Interviewer: The target is a YhcH/YjgK/YiaL family protein from Lactobacillaceae, with this sequence: MFLTNKNDSTAKFLATIPAFKPVFDLLNRDDLDNFPLGRFDLTNQIFGVAQEFDSLPDDNGRWESHQKNIDIQFVVSGTELIKSTHLDQLIVAEDALKKNDALYYGDFKGNYSRIILRPGDFAIFLPEDAHKPCLQVADSVKVKKIVVKVPYSLVF

The starting minibinder is: SLIDEFSKYTHDQGMERFEAILAALDRSGKPIPPELERQLRTVEALMGPPFFEAFDAVKARNQ

Computed backbone of the complex, before any changes:
């Protein structure tokens, strides 16, 4: 799991990975506040969704992981809390791999990281990185987020 | 709320319910009320990319 800002050294290092170049070209645009909502393709193998939602109480969130794709979550505006832990800490409650490239997990009482994303911040979740996204930090706020799905096989 | 309802669904249960809502909106031919649209956008963020494709098609037809 990576957590950085688009302007920081970790992002510059990740930008040297060829599969991520189209992603960083997107994230460095100056017009993302006006980027259209919905699904879009970056390449024939890489797609994303531009989302606008109200951040959620913890009880409405879901633990998930993805096996085919690396999951890149970038905050355009607002503030989002994401919880993250290794998938080995969790028990699969639903297998949606064929329909959504997703495993969904039940709740657990274990250790996790709290990841707070502000404008320009992004996280990268690998297949082992289970995450509980879309959460409010304190109060519900409107969040604009870009999520990009990069096939794991393009990087590893 | 719609969010409370969907947070309890499996992917398939959620998609079936979401498509039923969209079919009703599509049949009405009326613009989607802004409050309902905001809730549906939050549902798609919770549920994942397949929900976006379904919603955007209906929104485009009902504008």
């Amino acid at each position: 799991m990576f957590l950085t800002n688009k302007n920081d050294s970790t992002a510059k290092f990740l930008a040297t990975i060829p599969a991520f170049k189209p992603v960083f070209d997107l994230l460095n645009r100056d017009d993302l506040d006006n980027f259209p909502l919905g699904r879009f393709d970056l390449t024939n193998q890489i797609f994303g969704v531009a989302q606008e939602f109200d951040s959620l109480p913890d009880d409405n969130g879901r633990w998930e992981s993805h096996q085919k794709n690396i999951d890149i979550q970038f905050v355009v505006s607002g503030t989002e809390l994401i919880k993250s832990t290794h998938l080995d800490q969790l028990i699969v409650a639903e297998d949606a791999l064929k329909k959504n490239d997703a495993l969904y997990y039940g709740d657990f009482k274990g250790n996790y990281s709290r990841i707070i994303l502000r404008p320009g911040d992004f996280a990268i979740f690998l297949p082992e990185d289970a995450h509980k996204p879309c959460l409010q930090v304190a109060d519900s706020v409107k969040v604009k987020k870009i999520v990009v799905k990069v096939p794991y096989s393009l990087v590893f | 709320s719609l969010i409370d309802e969907f947070s309890k669904y499996t992917h398939d249960q959620g998609m079936e319910r979401f498509e039923a809502i969209l079919a009703a909106l599509d049949r009405s031919g009326k613009p989607i009320p802004p409050e309902l649209e905001r809730q549906l956008r939050t549902v798609e963020a919770l549920m994942g990319p397949p929900f976006f494709e379904a919603f955007d098609a209906v929104k485009a037809r009902n504008q």

Designer: All the structures and changes in binding here are predictions, not measurements.

Interviewer: What does the binder mutation F52W do?

Designer: Phe52, on helix 4, rests against the target's Val49 and Gln51. With tryptophan there, the mutant is predicted to bind far worse and has no reliable placement on the target. The larger ring probably does not fit. The starting design remains the template, the best design so far, from which each mutant is made.

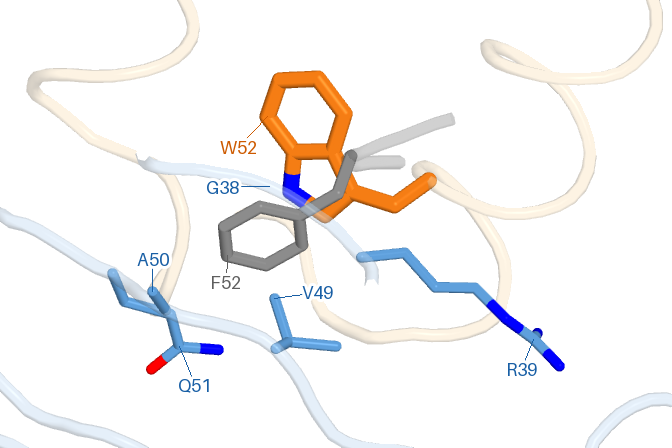
F52W, with the old side chain gray, the new one orange, and target residues including Val49 and Gln51 blue. Dashes in these pictures mark polar contacts in a single prediction; the text counts only contacts that most of the models share.

Interviewer: What about D4E, R38Q and M47L together?

Designer: The binder's Asp4 hydrogen-bonds to target Asn60, its Arg38 forms a salt bridge with target Asp54, and its Met47 lies against target Arg62. The combination is expected to hurt badly. Glu4 only grazes Asn60, Gln38 trades the salt bridge for a hydrogen bond, and Leu47 leaves Arg62 while keeping a backbone bond to target Asn100. Any of these losses could be responsible.

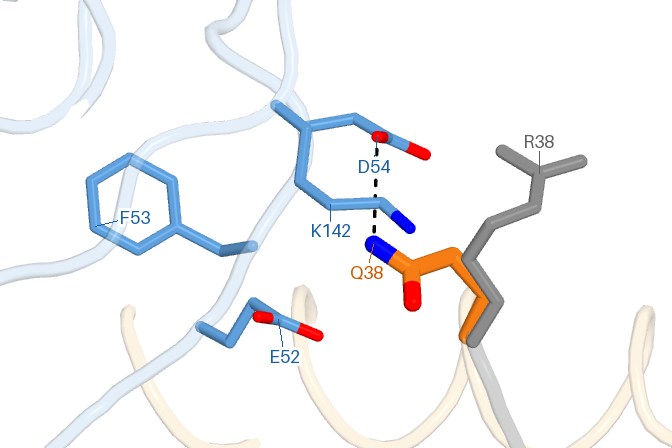
R38Q beside target Phe53 and Asp54.

Interviewer: And H11F with F52H?

Designer: His11, on helix 2, touches target Ala96, Lys99 and Asn100, and its backbone bonds to target Glu94. Phe52 sits on target Val49 and Gln51. This mutant is predicted to bind better and becomes the template. Phe11 keeps the old contacts except Ala96, while His52 keeps its packing and adds a hydrogen bond to Gln51. A compact polar ring plausibly suits that amide, though neither mutation is tested alone.

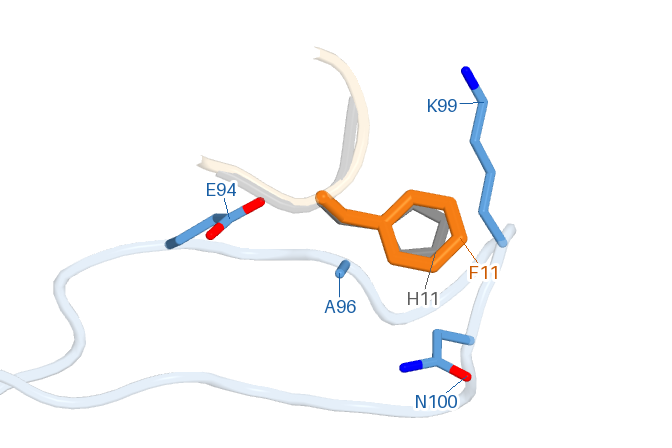
H11F among target Glu94, Ala96, Lys99 and Asn100.

Interviewer: How do F11Y and P49D fare?

Designer: The binder's Phe11 lies against target Lys99 and Asn100, and its Pro49 against target Phe47 and Val49. The pair is expected to hurt. Tyr11 keeps the same contacts, but Asp49 loses Phe47, and helix 3 loses some packing too. A carboxylate is probably a poor match for that hydrophobic patch.

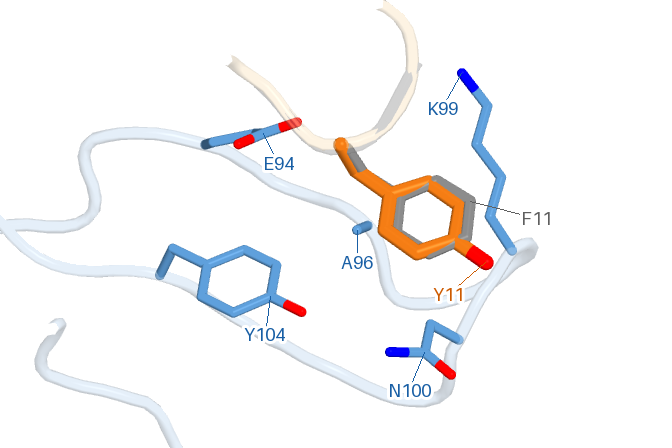
F11Y with target Lys99, Asn100 and Tyr104.

Interviewer: Suppose F11S, P49R and H52Q come together.

Designer: They replace the ring at target Lys99 and Asn100, the proline at target Phe47, and the histidine bonded to target Gln51. Predicted binding is far worse, and no dependable complex emerges. Too much packing may be lost at once.

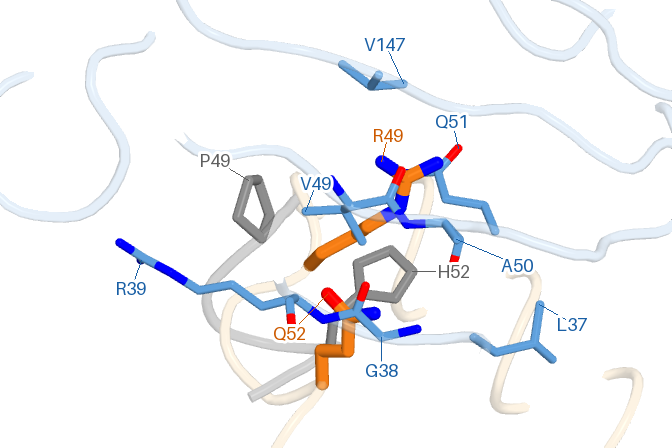
P49R and H52Q laid onto the template's pose, near target Val49 and Gln51.

Interviewer: What happens with D12N alone?

Designer: Asp12, on helix 2, forms a salt bridge with target Lys99. The mutation is expected to hurt greatly, leaving the binder's position uncertain. Asparagine is nearly the same size but neutral, which suggests that the charge matters.

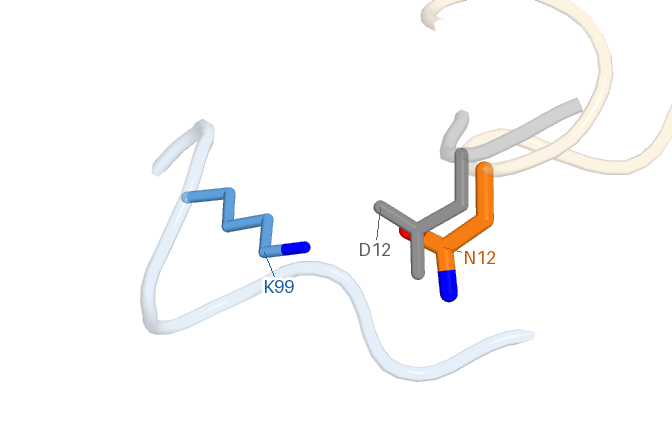
D12N laid onto the template's pose, beside target Lys99.

Interviewer: And E53I?

Designer: Glu53, on helix 4, lies along target Arg39 and pairs with its charge. This mutant is predicted to bind far worse, with no convincing bound arrangement. Isoleucine cannot make the salt bridge, which is the likely cause.

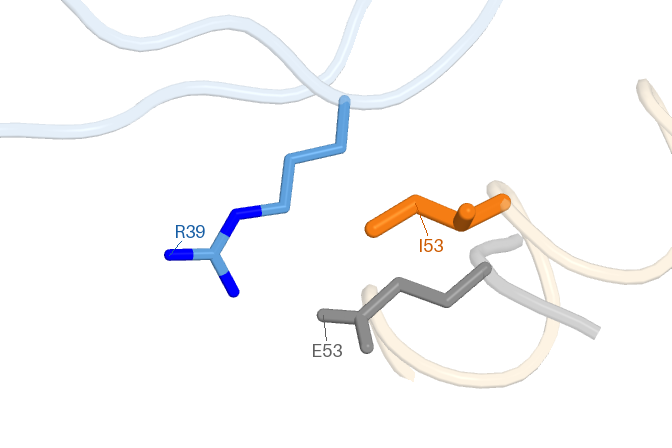
E53I laid onto the template's pose, beside target Arg39.

Interviewer: What does D4L change?

Designer: Asp4, on helix 1, hydrogen-bonds to target Asn60. Leucine is expected to hurt. It only brushes Asn60, and the binder's Ser7 also loses its bond to that residue. The target's amide seems to need polar partners.

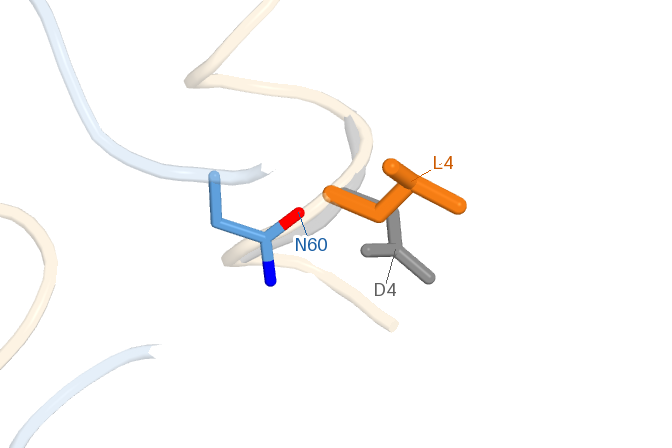
D4L next to target Asn60.

Interviewer: How about T42N?

Designer: Thr42, on helix 3, touches target Phe53 and Leu56 and bonds to the backbone of target Asp54. The mutant is predicted to bind better, so T42N joins the template. Asn42 gives up Leu56 but keeps the backbone bond and adds one to the Asp54 side chain. An amide can both donate and accept hydrogen bonds, and this fuller grip probably explains the gain.

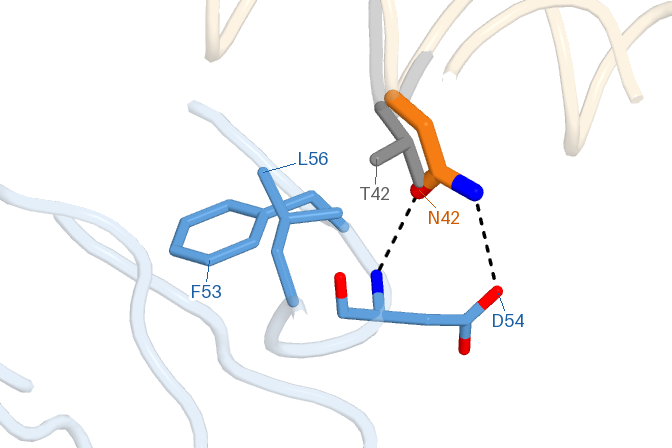
T42N with target Phe53, Asp54 and Leu56.

Interviewer: What does F11Y do by itself?

Designer: In this template, Phe11 touches target Ala96, Lys99 and Asn100. Predicted binding is essentially unchanged, so phenylalanine stays. Tyr11 also reaches target Tyr104, to no evident benefit. This points to P49D as the likelier culprit in the earlier pair.

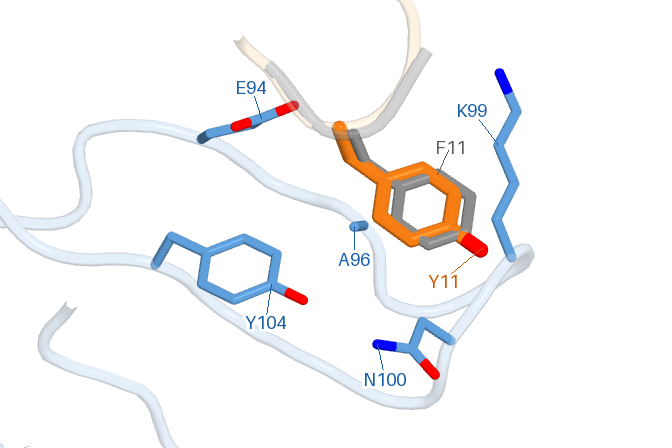
F11Y among target Ala96, Lys99, Asn100 and Tyr104.

Interviewer: What about S1P, Y9L and V58F?

Designer: The binder's Ser1, in a loop, and Val58, on helix 4, make no lasting target contact, and its loop residue Tyr9 only skims target Arg62. Together the mutations are expected to help, and all enter the template. Their contacts stay as they were and do not explain the gain. An effect on the binder's own fold is possible.

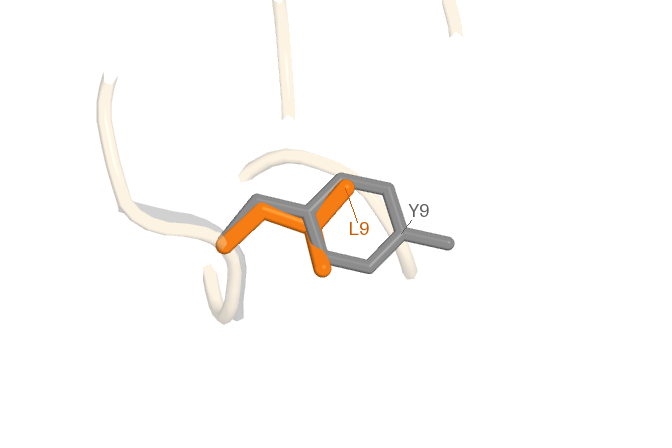
Y9L, with no target residue close enough to be drawn.

Interviewer: And F11G, M47F and E53A?

Designer: The old residues meet the target at Lys99 and Asn100, at Arg62, and at Arg39, respectively. The prediction is for far worse binding, with no trustworthy placement. Losing the Arg39 salt bridge may be enough, as E53I suggests, but the other mutations could contribute.

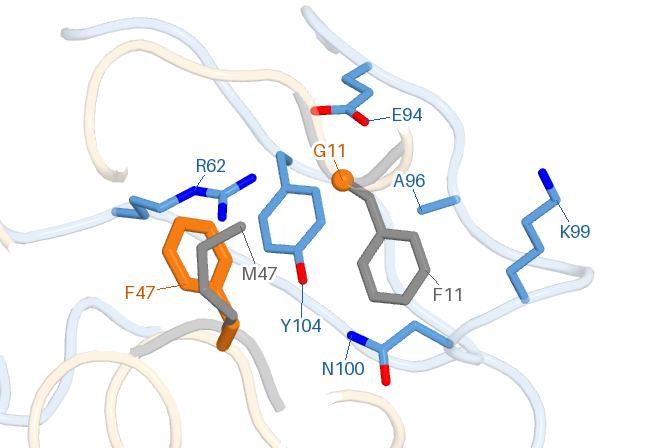
F11G and M47F laid onto the template's pose, near target Arg62, Lys99 and Asn100.

Interviewer: How does F11Y fare on the current template?

Designer: Phe11 still sits against target Ala96, Lys99 and Asn100. Tyrosine is expected neither to help nor to hurt, and is not kept. It again adds contact with target Tyr104, so the hydroxyl appears tolerated but unnecessary.

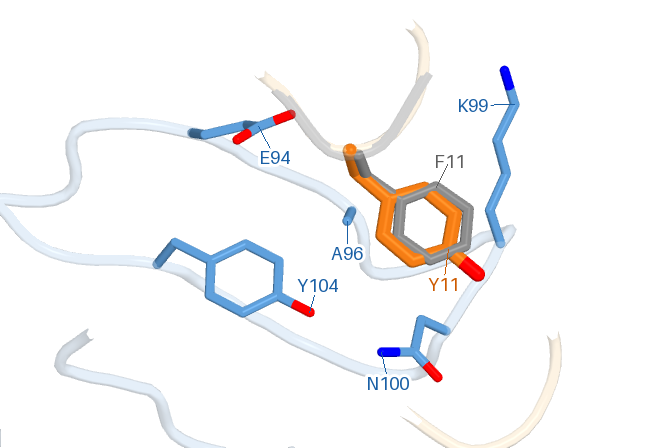
F11Y near target Glu94, Asn100 and Tyr104.

Interviewer: What comes of E44D?

Designer: Glu44, on helix 3, makes only glancing contact with target Gln51. The mutant is predicted to bind far worse. Asp44 still grazes Gln51, but elsewhere the binder's His52 loses its packing with Gln51, its Arg41 leaves target Leu37, and its Met47 loses the backbone bond to target Asn100, while other contacts form. Aspartate favors helices less than glutamate does, so helix 3 may shift.

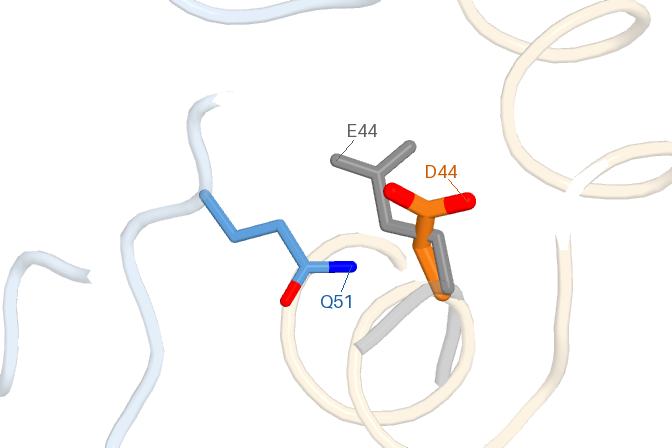
E44D beside target Gln51.

Interviewer: And S7M with F11E?

Designer: Ser7, on helix 1, hydrogen-bonds to target Asn60, and the binder's Phe11 covers target Ala96, Lys99 and Asn100. This pair is expected to hurt. Met7 touches target Asp59 and Asn60 without that bond, while Glu11 gains a bond to Asn100 but no longer lies against Lys99. Either loss might outweigh the new contacts.

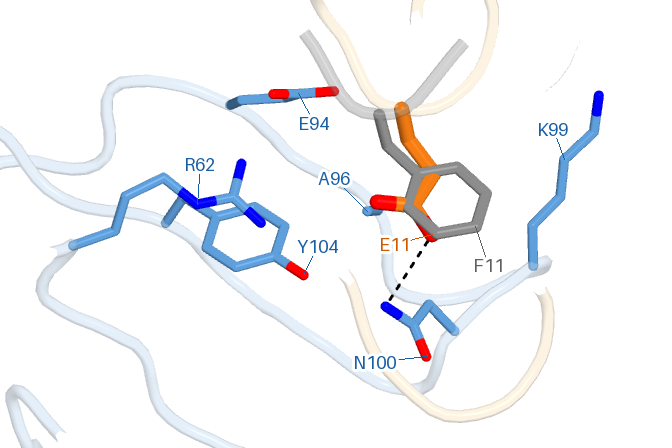
F11E among target Glu94, Ala96, Lys99 and Asn100.

Interviewer: What do A45W and L46R do?

Designer: On helix 3, Ala45 touches target Phe53 and Leu46 leans on target Arg62. Much worse binding is predicted. Trp45 spreads onto target Val49, Gln51, Lys145 and Val147. Arg46 bonds to the backbone of target Asn60 but brings its positive charge close to Arg62. Crowding or repulsion may cost more than the extra contacts provide.

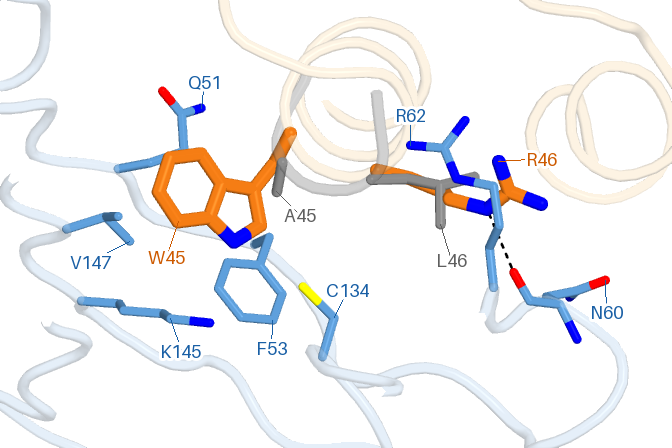
A45W and L46R with target Gln51, Phe53, Asn60 and Arg62.

Interviewer: How about I3F and D12E?

Designer: Ile3, on helix 1, touches target Leu56 and Asn60, and the binder's Asp12 pairs with target Lys99. The mutant is predicted to bind worse. Phe3 adds contact with target Pro57, but Glu12 loses the salt bridge despite keeping its charge. Side-chain length probably matters at position 12, though I3F may share the blame.

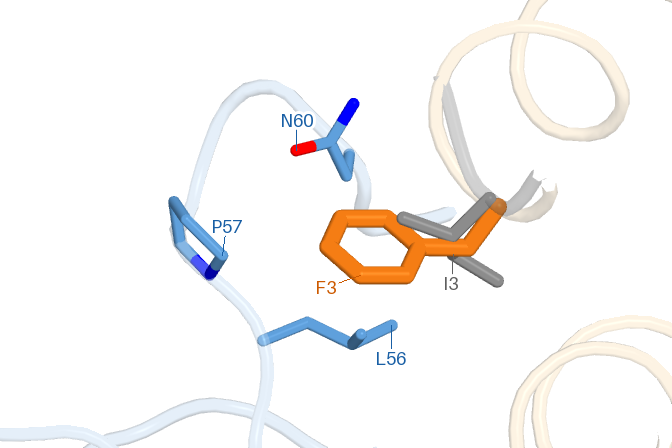
I3F near target Leu56, Pro57 and Asn60.

Interviewer: What happens with L46A?

Designer: The binder's Leu46 rests against target Arg62. Trimming it is expected to hurt severely, and the mutant finds no reliable seat on the target. Leucine likely supplies nonpolar contact along the arginine that alanine is too short to make.

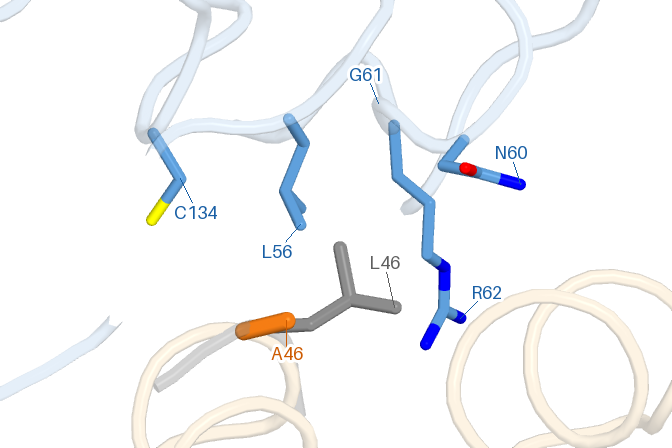
L46A laid onto the template's pose, near target Leu56 and Arg62.

Interviewer: And D12W with E53D?

Designer: The binder's Asp12 and Glu53 form salt bridges with target Lys99 and Arg39, respectively. Predicted binding is far worse, with no well-defined complex. Tryptophan removes one charge and aspartate shortens the reach of the other, so both bridges may suffer.

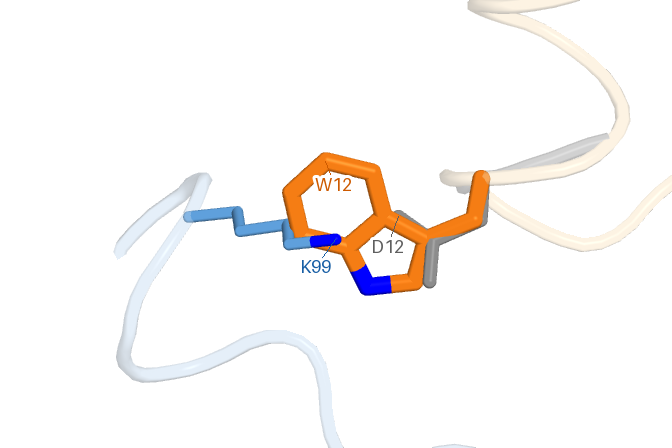
D12W laid onto the template's pose, beside target Lys99.

Interviewer: Which design is best overall?

Designer: The template carrying S1P, Y9L, H11F, T42N, F52H and V58F. It is predicted to bind far better than the start, with a confidently modelled interface. Its sequence is: PLIDEFSKLTFDQGMERFEAILAALDRSGKPIPPELERQLRNVEALMGPPFHEAFDAFKARNQ

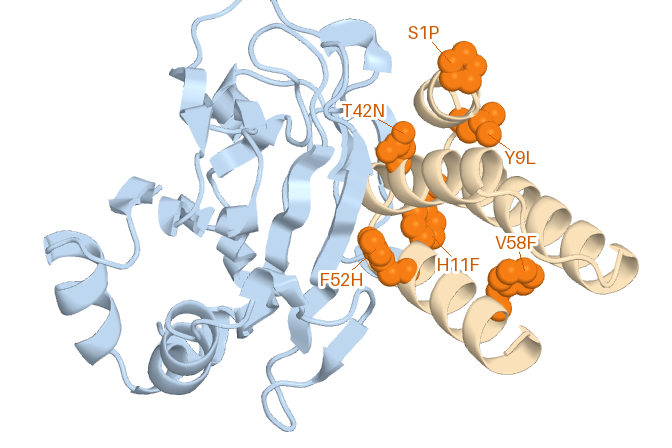
The final complex, with the target pale blue, the binder pale orange, and side chains that differ from the start as orange spheres.

Interviewer: So what does this target want from a binder?

Designer: The predictions favor acidic residues facing its basic ones: Asp12 at target Lys99 and Glu53 at target Arg39. They favor short polar partners too, with Asp4 and Ser7 at target Asn60, and Asn42 joining Arg38 at target Asp54. For nonpolar packing, they favor Leu46 against target Arg62 and probably Pro49 against target Phe47 and Val49. Phenylalanine and tyrosine serve about equally at binder position 11, and histidine appears to suit position 52, facing target Gln51.

They argue against removing the charge at binder position 12 or 53, shortening Leu46 or Glu44, and putting tryptophan at 52. Less certainly, they disfavor a charged residue at 49 or a positive one near target Arg62. Well-matched chemistry and reach appear to count for more than added contact.